Side-chain swaps in a minibinder against RelE

The target was the addiction module toxin RelE from Candidatus Woesearchaeota.

Target sequence: MVYFTDIQPTEHYLKEHEKDVTWDKVVEIIFTTKDPRKKGNRFEIEKHGYYVLFEIKNKVLYVINAKKL

Starting minibinder: SRRRRLRQRLRVIIFQAREFIEEYGPKAASGSEEGRVDENTIILMKNVLAMARRLLKRLREAESSEELDRLAAEIEALVDELDSIPAKAEAMQ

Modelled complex:
């Protein structure tokens, strides 16, 4: 279980990935996943044909990548 | 929009409170020693959840920037309260 008090897109997500996976879909995926896989200092979710990569800094979840597989 | 942003903040609080209650609630009630959290701590998190749901209802009904200002302040206070509770759970481990 990962702890955060806020969720935000990164500039990279907005420029490169928002066109492929909307923010609303990313948020839905995050809120329906209990145990994201840890990947170094980041976390991955593969769910329902989607991939989401995020990190947590100062209790804020920052979405880096999102794509449809 | 400011309403969408505040709604997202409340959804995070609701998600975190529910996850905490689901993870630790049965353990506190059953007296299990593994991952044990005081029942009063679970009650505090349930109160956070209830408040977040009430604020979400008020946000849906809010019509002025003054009401949104008040809601934003209440949401930030609730985030502070939420943030204090996992520290208590970690200290008990």
């Amino acid at each position: 279980m990962v702890y955060f008090t806020d969720i935000q897109p990164t500039e990279h997500y907005l420029k490169e990935h928002e066109k492929d996976v909307t923010w609303d879909k990313v948020v839905e995926i995050i809120f329906t996943t209990k145990d994201p896989r840890k990947k170094g200092n980041r976390f991955e979710i593969e769910k329902h044909g989607y991939y989401v990569l995020f990190e947590i800094k100062n209790k804020v979840l920052y979405v880096i990548n999102a794509k449809k597989l | 929009s400011r309403r969408r942003r505040l709604r997202q903040r409340l959804r995070v609080i609701i998600f975190q409170a529910r996850e905490f209650i689901e993870e630790y609630g049965p353990k506190a009630a059953s007296g299990s020693e593994e991952g044990r959290v005081d029942e009063n701590t679970i009650i505090l998190m349930k109160n956070v959840l209830a408040m977040a749901r009430r604020l979400l209802k008020r946000l849906r009904e809010a019509e002025s920037s003054e009401e949104l200002d008040r809601l934003a302040a209440e949401i930030e206070a609730l985030v502070d309260e939420l943030d204090s509770i996992p520290a208590k759970a970690e200290a008990m481990q």

All structures and binding effects described here were predicted by computation, and none was measured in a laboratory.

The first mutant carried phenylalanine in place of Pro86, a residue of the binder's third helix that lay against the target's Tyr3. It was predicted to bind better and became the template, the design on which further swaps were made. The ring reached the target's Met1 as well as Tyr3, probably burying more nonpolar surface.

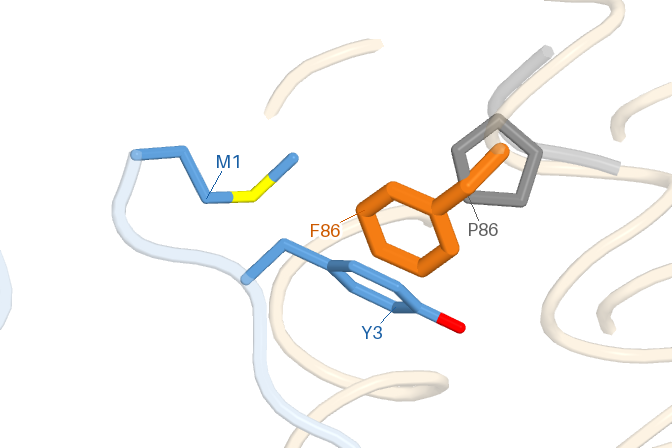
Phenylalanine in place of Pro86 near Met1 and Tyr3, with the old side chain gray, the new one orange and target residues blue. Here and below, any dashes link polar atoms that lie close in one sampled model; a bond that most other predictions lack is treated as absent in the text.

Next came lysine in place of Gln16, in the first helix, and histidine in place of Phe86. The glutamine had hydrogen-bonded to the backbone of the target's Val2 and touched Tyr3, while the phenylalanine covered Met1 and Tyr3. Predicted binding was about the same, so the template stayed. Lysine kept both contacts and added the target's Phe4, whereas histidine lost Met1, and the effects may have cancelled.

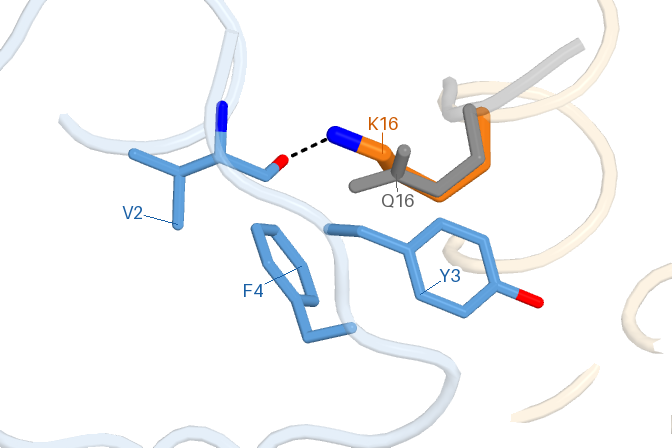
Lysine in place of Gln16, with target Val2, Tyr3 and Phe4.

Asparagine was then put in place of both Gln8, in the first helix, and Asp83, in the third. Gln8 had hydrogen-bonded to the target's Trp23 and Ile7 backbone, and Asp83 had bonded to its Tyr3 and formed a salt bridge with Lys59. By the model, this mutant was less likely to bind. Asn8 only grazed the target, and Asn83 kept hydrogen bonds but had no charge to pair with Lys59. Either loss could have mattered.

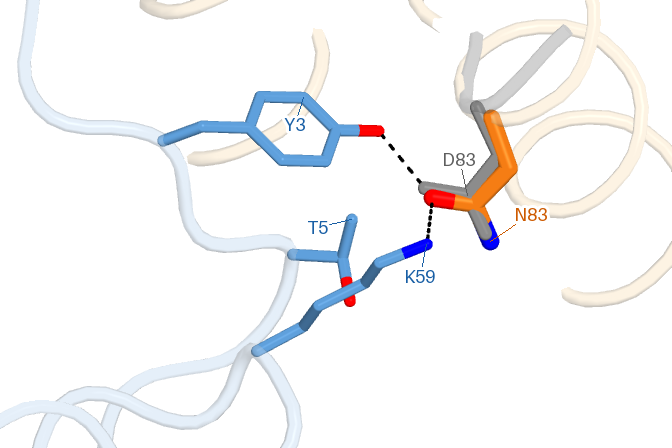
Asparagine in place of Asp83, with target Tyr3, Thr5 and Lys59.

Glutamine in place of Arg9 altered a first-helix residue that had made a salt bridge with the target's Asp6 and a hydrogen bond to its Thr5 backbone. The mutant was predicted to bind worse. The shorter, neutral glutamine hardly reached Asp6, suggesting that the charge pair was valuable.

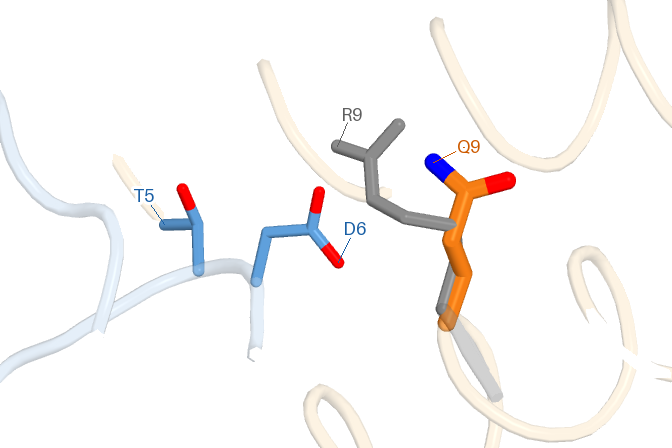
Glutamine in place of Arg9, with target Thr5 and Asp6.

Two first-helix neighbors changed together, with histidine in place of Phe15 and methionine in place of Gln16. Phe15 had rested on the target's Phe4 and Phe31, and Gln16 on its Val2 backbone and Tyr3. The pair was more likely to bind, by the model, and this mutant became the template. Histidine kept only Phe31, while methionine lay across Met1, Tyr3 and Phe4. A flexible, nonpolar chain plausibly suited that greasy patch, although neither swap was tested alone.

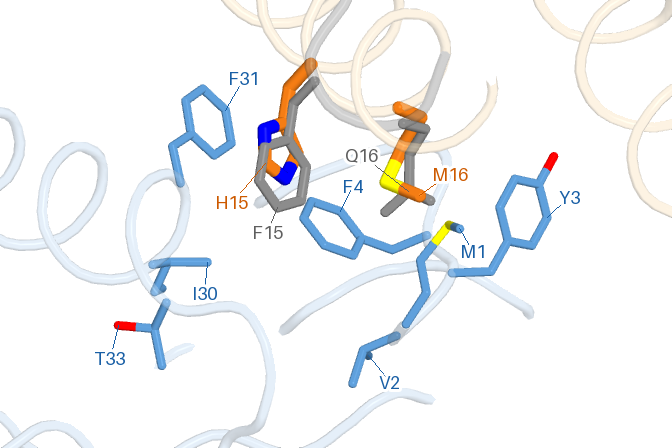
Methionine in place of Gln16 and histidine in place of Phe15, with target Met1 to Phe4 and Phe31.

Another mutant combined lysine in place of Arg5, in the first helix, with threonine in place of Leu82, in the third. Arg5 had paired with the target's Asp6, and Leu82 had leaned on its Tyr3. The prediction was for far worse binding. Lysine found no stable partner despite its charge, and threonine scarcely met Tyr3, so shorter reach may have hurt at both sites.

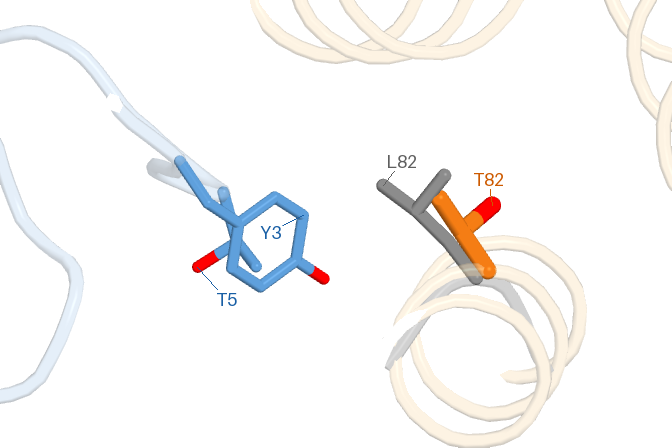
Threonine in place of Leu82, with target Tyr3 and Thr5.

In the first helix, isoleucine in place of Arg11 accompanied glutamine in place of Tyr24. Arg11 had lain against the target's Phe31, and Tyr24 had brushed its Met1. This mutant was predicted to bind worse. Isoleucine still met Phe31, but Gln24 and the binder's nearby Glu23 both lost touch with Met1. These small changes did not clearly explain the decline.

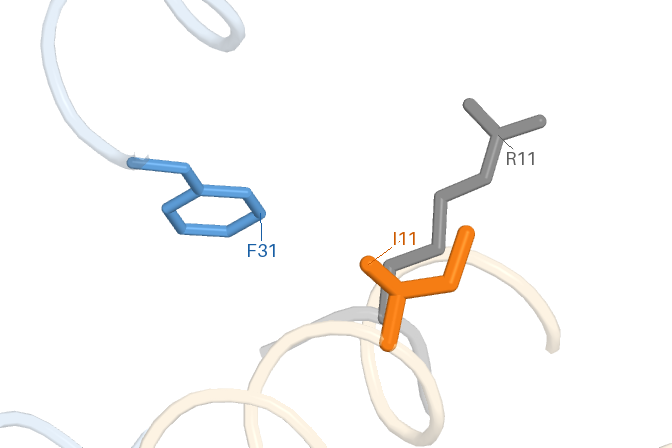
Isoleucine in place of Arg11, with target Phe31.

Tyrosine was tried in place of Glu19, which reached from the first helix to the target's Met1 and formed a salt bridge with Lys34. The model made binding less likely. Tyrosine retained Met1 but not the bridge, and the binder's Glu22 also lost Lys34, while its Met16 and Glu23 lost Met1. The bulky, neutral ring apparently disturbed a whole cluster of contacts.

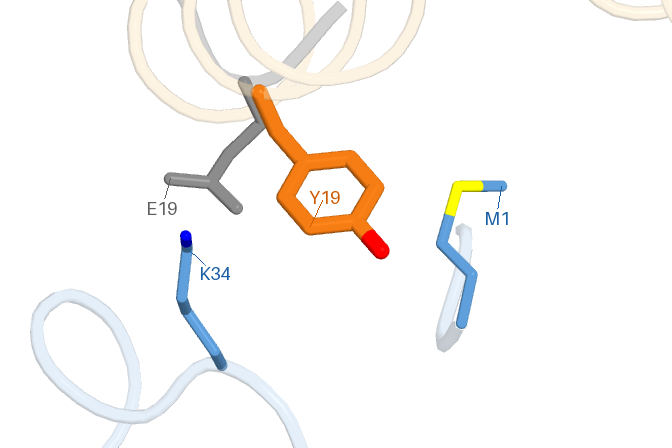
Tyrosine in place of Glu19, with target Met1 and Lys34.

Tryptophan in place of Arg11 and valine in place of His15 changed two first-helix residues that touched the target's Phe31. The mutant was about as likely to bind as the template, by the model, and was not kept. Both new side chains still met Phe31, which seemed to accept varied partners.

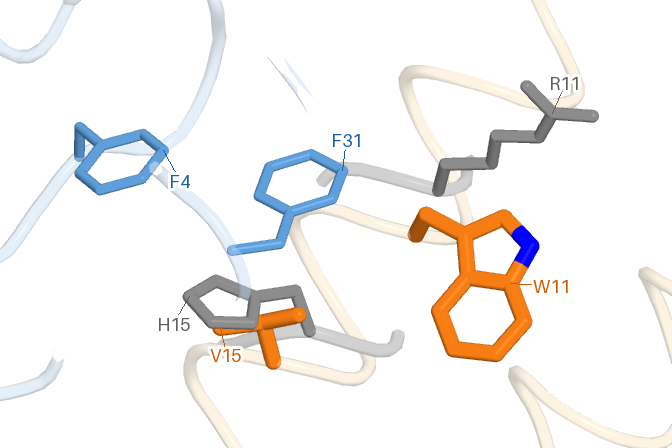
Valine in place of His15 and tryptophan in place of Arg11, with target Phe4 and Phe31.

Phenylalanine in place of Tyr24 removed a hydroxyl from a residue that only skimmed the target's Met1. Predicted binding held level, and the template stood. The contact remained marginal, so the hydroxyl probably contributed little.

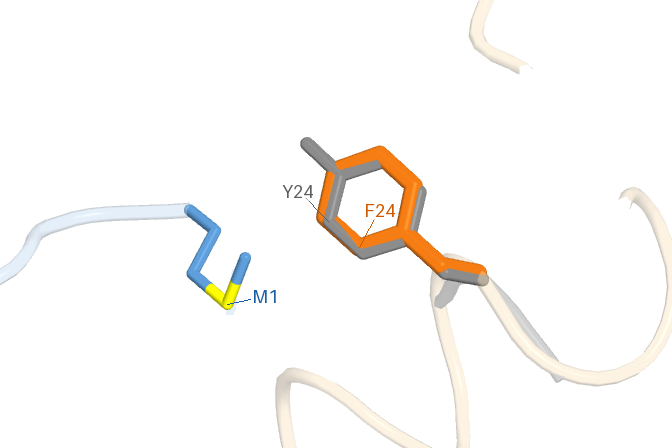
Phenylalanine in place of Tyr24, with target Met1.

Histidine was put in place of Arg9, a salt-bridge partner of the target's Asp6. The mutant was less likely to bind, by the model. Histidine hydrogen-bonded to the target's Thr5 backbone but left Asp6. As with glutamine, a polar group seemed a poor substitute for a long, positive side chain.

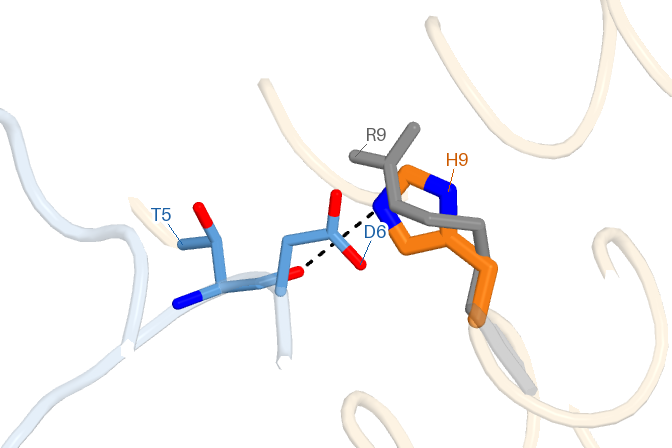
Histidine in place of Arg9, with target Thr5 and Asp6.

Lysine in place of Glu23 reversed a first-helix charge lying against the target's Met1. The mutant was predicted to bind neither better nor worse, and was set aside. Lysine made only glancing contact with Met1, implying that neither the charge nor this packing mattered much.

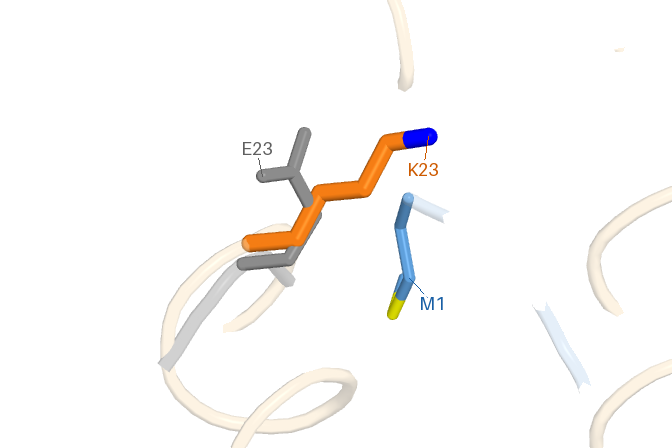
Lysine in place of Glu23, with target Met1.

Phenylalanine in place of Met16 was paired with leucine in place of Asp83. Met16 had covered the target's Met1, Tyr3 and Phe4, and Asp83 had bonded to its Tyr3 and Lys59. Binding was far less likely, by the model. The ring lost Met1, and leucine touched Tyr3 and Thr5 without any hydrogen bond or salt bridge. Both mutants lacking Asp83 had thus fared poorly, which hinted at a need for its charge, though each carried a second swap.

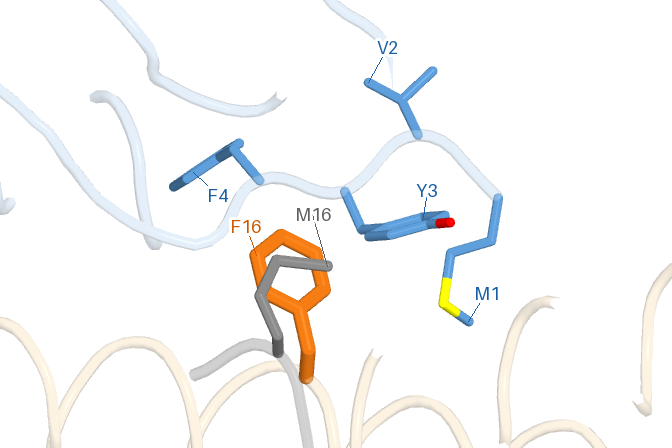
Phenylalanine in place of Met16, with target Met1, Val2, Tyr3 and Phe4.

Aspartate in place of Glu22 shortened a first-helix side chain that formed a salt bridge with the target's Lys34. Predicted binding barely moved, and the template was retained. Aspartate made no lasting contact, but the binder's Glu19 still paired with Lys34, perhaps making a second bridge dispensable.

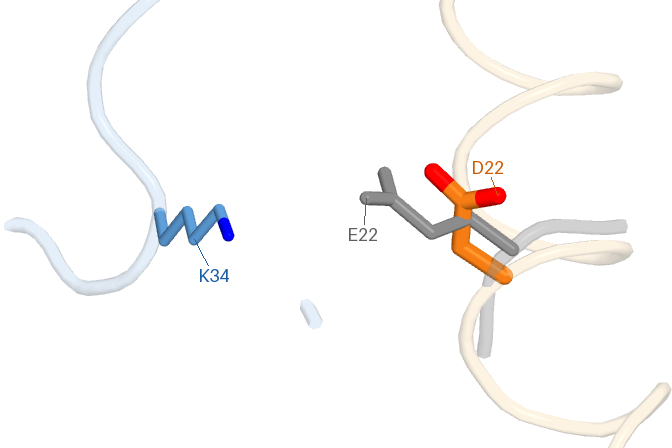
Aspartate in place of Glu22, with target Lys34.

Asparagine in place of Gln8, which touched the target's Ile7 and hydrogen-bonded to Trp23, was then tested alone. The mutant was predicted to bind about equally well and was not adopted. This time asparagine kept both contacts, and the binder's Arg11 gained the target's Asp24 and Val27. That cast suspicion on Asn83 in the earlier pair, although the template had since changed.

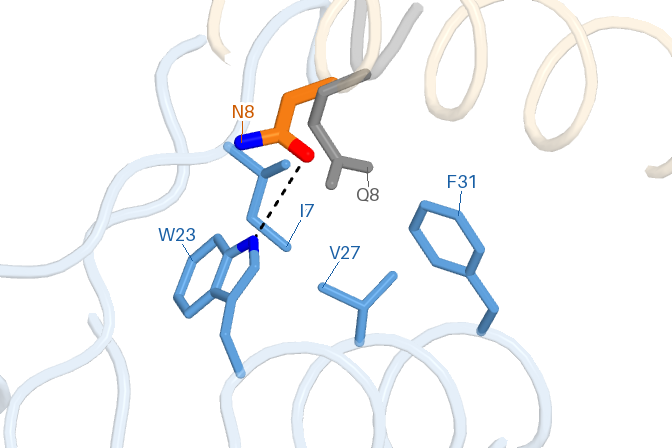
Asparagine in place of Gln8, with target Ile7, Trp23, Val27 and Phe31.

Glutamate in place of Arg9 came with serine in place of Val12. Arg9 had paired with the target's Asp6, and Val12, in the first helix, had nestled among its Phe4, Thr5, Asp6, Ile7 and Phe31. The mutant was predicted to bind far worse. Glutamate scarcely touched Asp6, which would be expected to repel it, and serine kept only Phe4 and Thr5. Lost charge pairing and lost nonpolar packing probably added up.

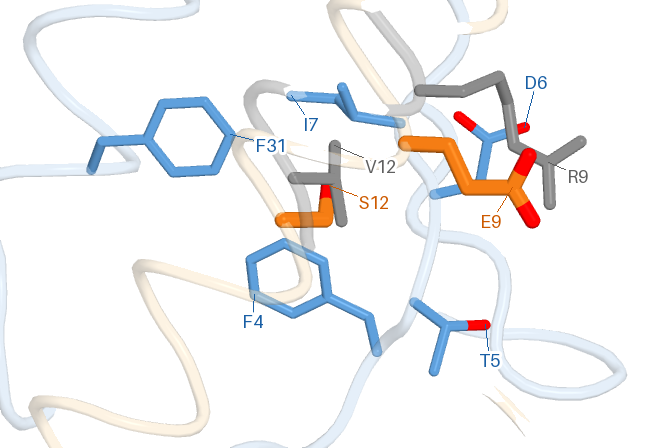
Serine in place of Val12 and glutamate in place of Arg9, with target Phe4 to Ile7 and Phe31.

Alanine in place of Leu82 trimmed a side chain resting on the target's Tyr3. By the model, the mutant was less likely to bind. Alanine fell almost out of reach of Tyr3, as threonine had, and several first-helix residues lost the target's Met1. Leucine's bulk may have helped hold this end of the target in position.

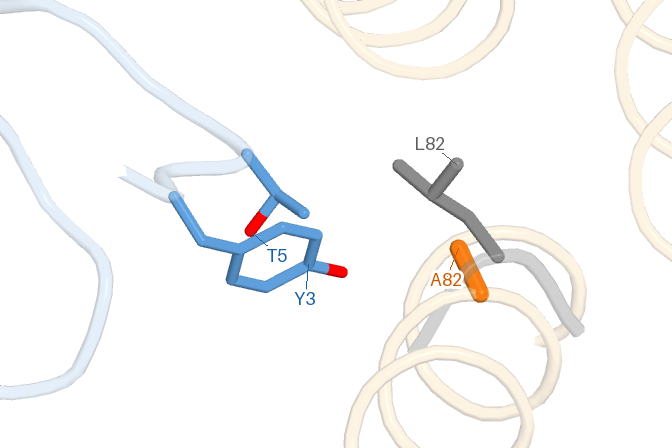
Alanine in place of Leu82, with target Tyr3 and Thr5.

In the third helix, alanine in place of Val79 was joined by tyrosine in place of Phe86. Val79 had touched the target's Thr5, and Phe86 its Met1 and Tyr3. Far worse binding was predicted. Alanine lost Thr5, while tyrosine kept both of the ring's contacts. The gap at Thr5 was the more visible cause, but a cost from the added hydroxyl could not be excluded.

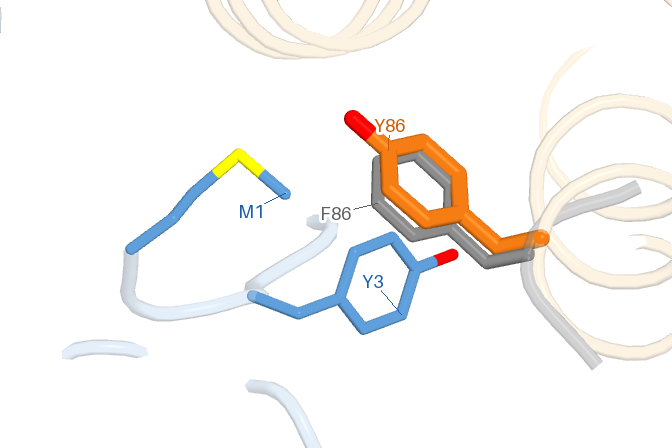
Tyrosine in place of Phe86, with target Met1 and Tyr3.

The best design was therefore the template carrying His15, Met16 and Phe86. It was predicted to bind far better than the starting design, and its interface was modelled with confidence.

Final sequence: SRRRRLRQRLRVIIHMAREFIEEYGPKAASGSEEGRVDENTIILMKNVLAMARRLLKRLREAESSEELDRLAAEIEALVDELDSIFAKAEAMQ

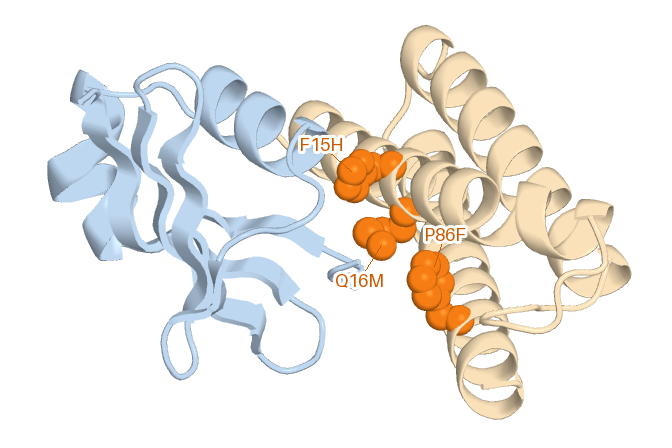
The final complex, with the target pale blue, the binder pale orange and the side chains that differ from the start as orange spheres.

The predictions favored a binder that covered the target's N-terminal stretch with nonpolar side chains: Met16, Leu82 and Phe86 around Met1, Tyr3 and Phe4, Val79 on Thr5, and Val12 among Phe4, Ile7 and Phe31. They also favored complementary charges, with Arg9 and probably Arg5 facing the target's Asp6, Glu19 facing Lys34, and probably Asp83 facing Lys59 and Tyr3. Single swaps gave the firmest support to Arg9, Glu19 and Leu82, while binder positions 8, 22, 23 and 24 each tolerated a substitution. The changes to avoid, by the model, were removing those charges or shrinking the side chains at 82 and, less certainly, 12 and 79.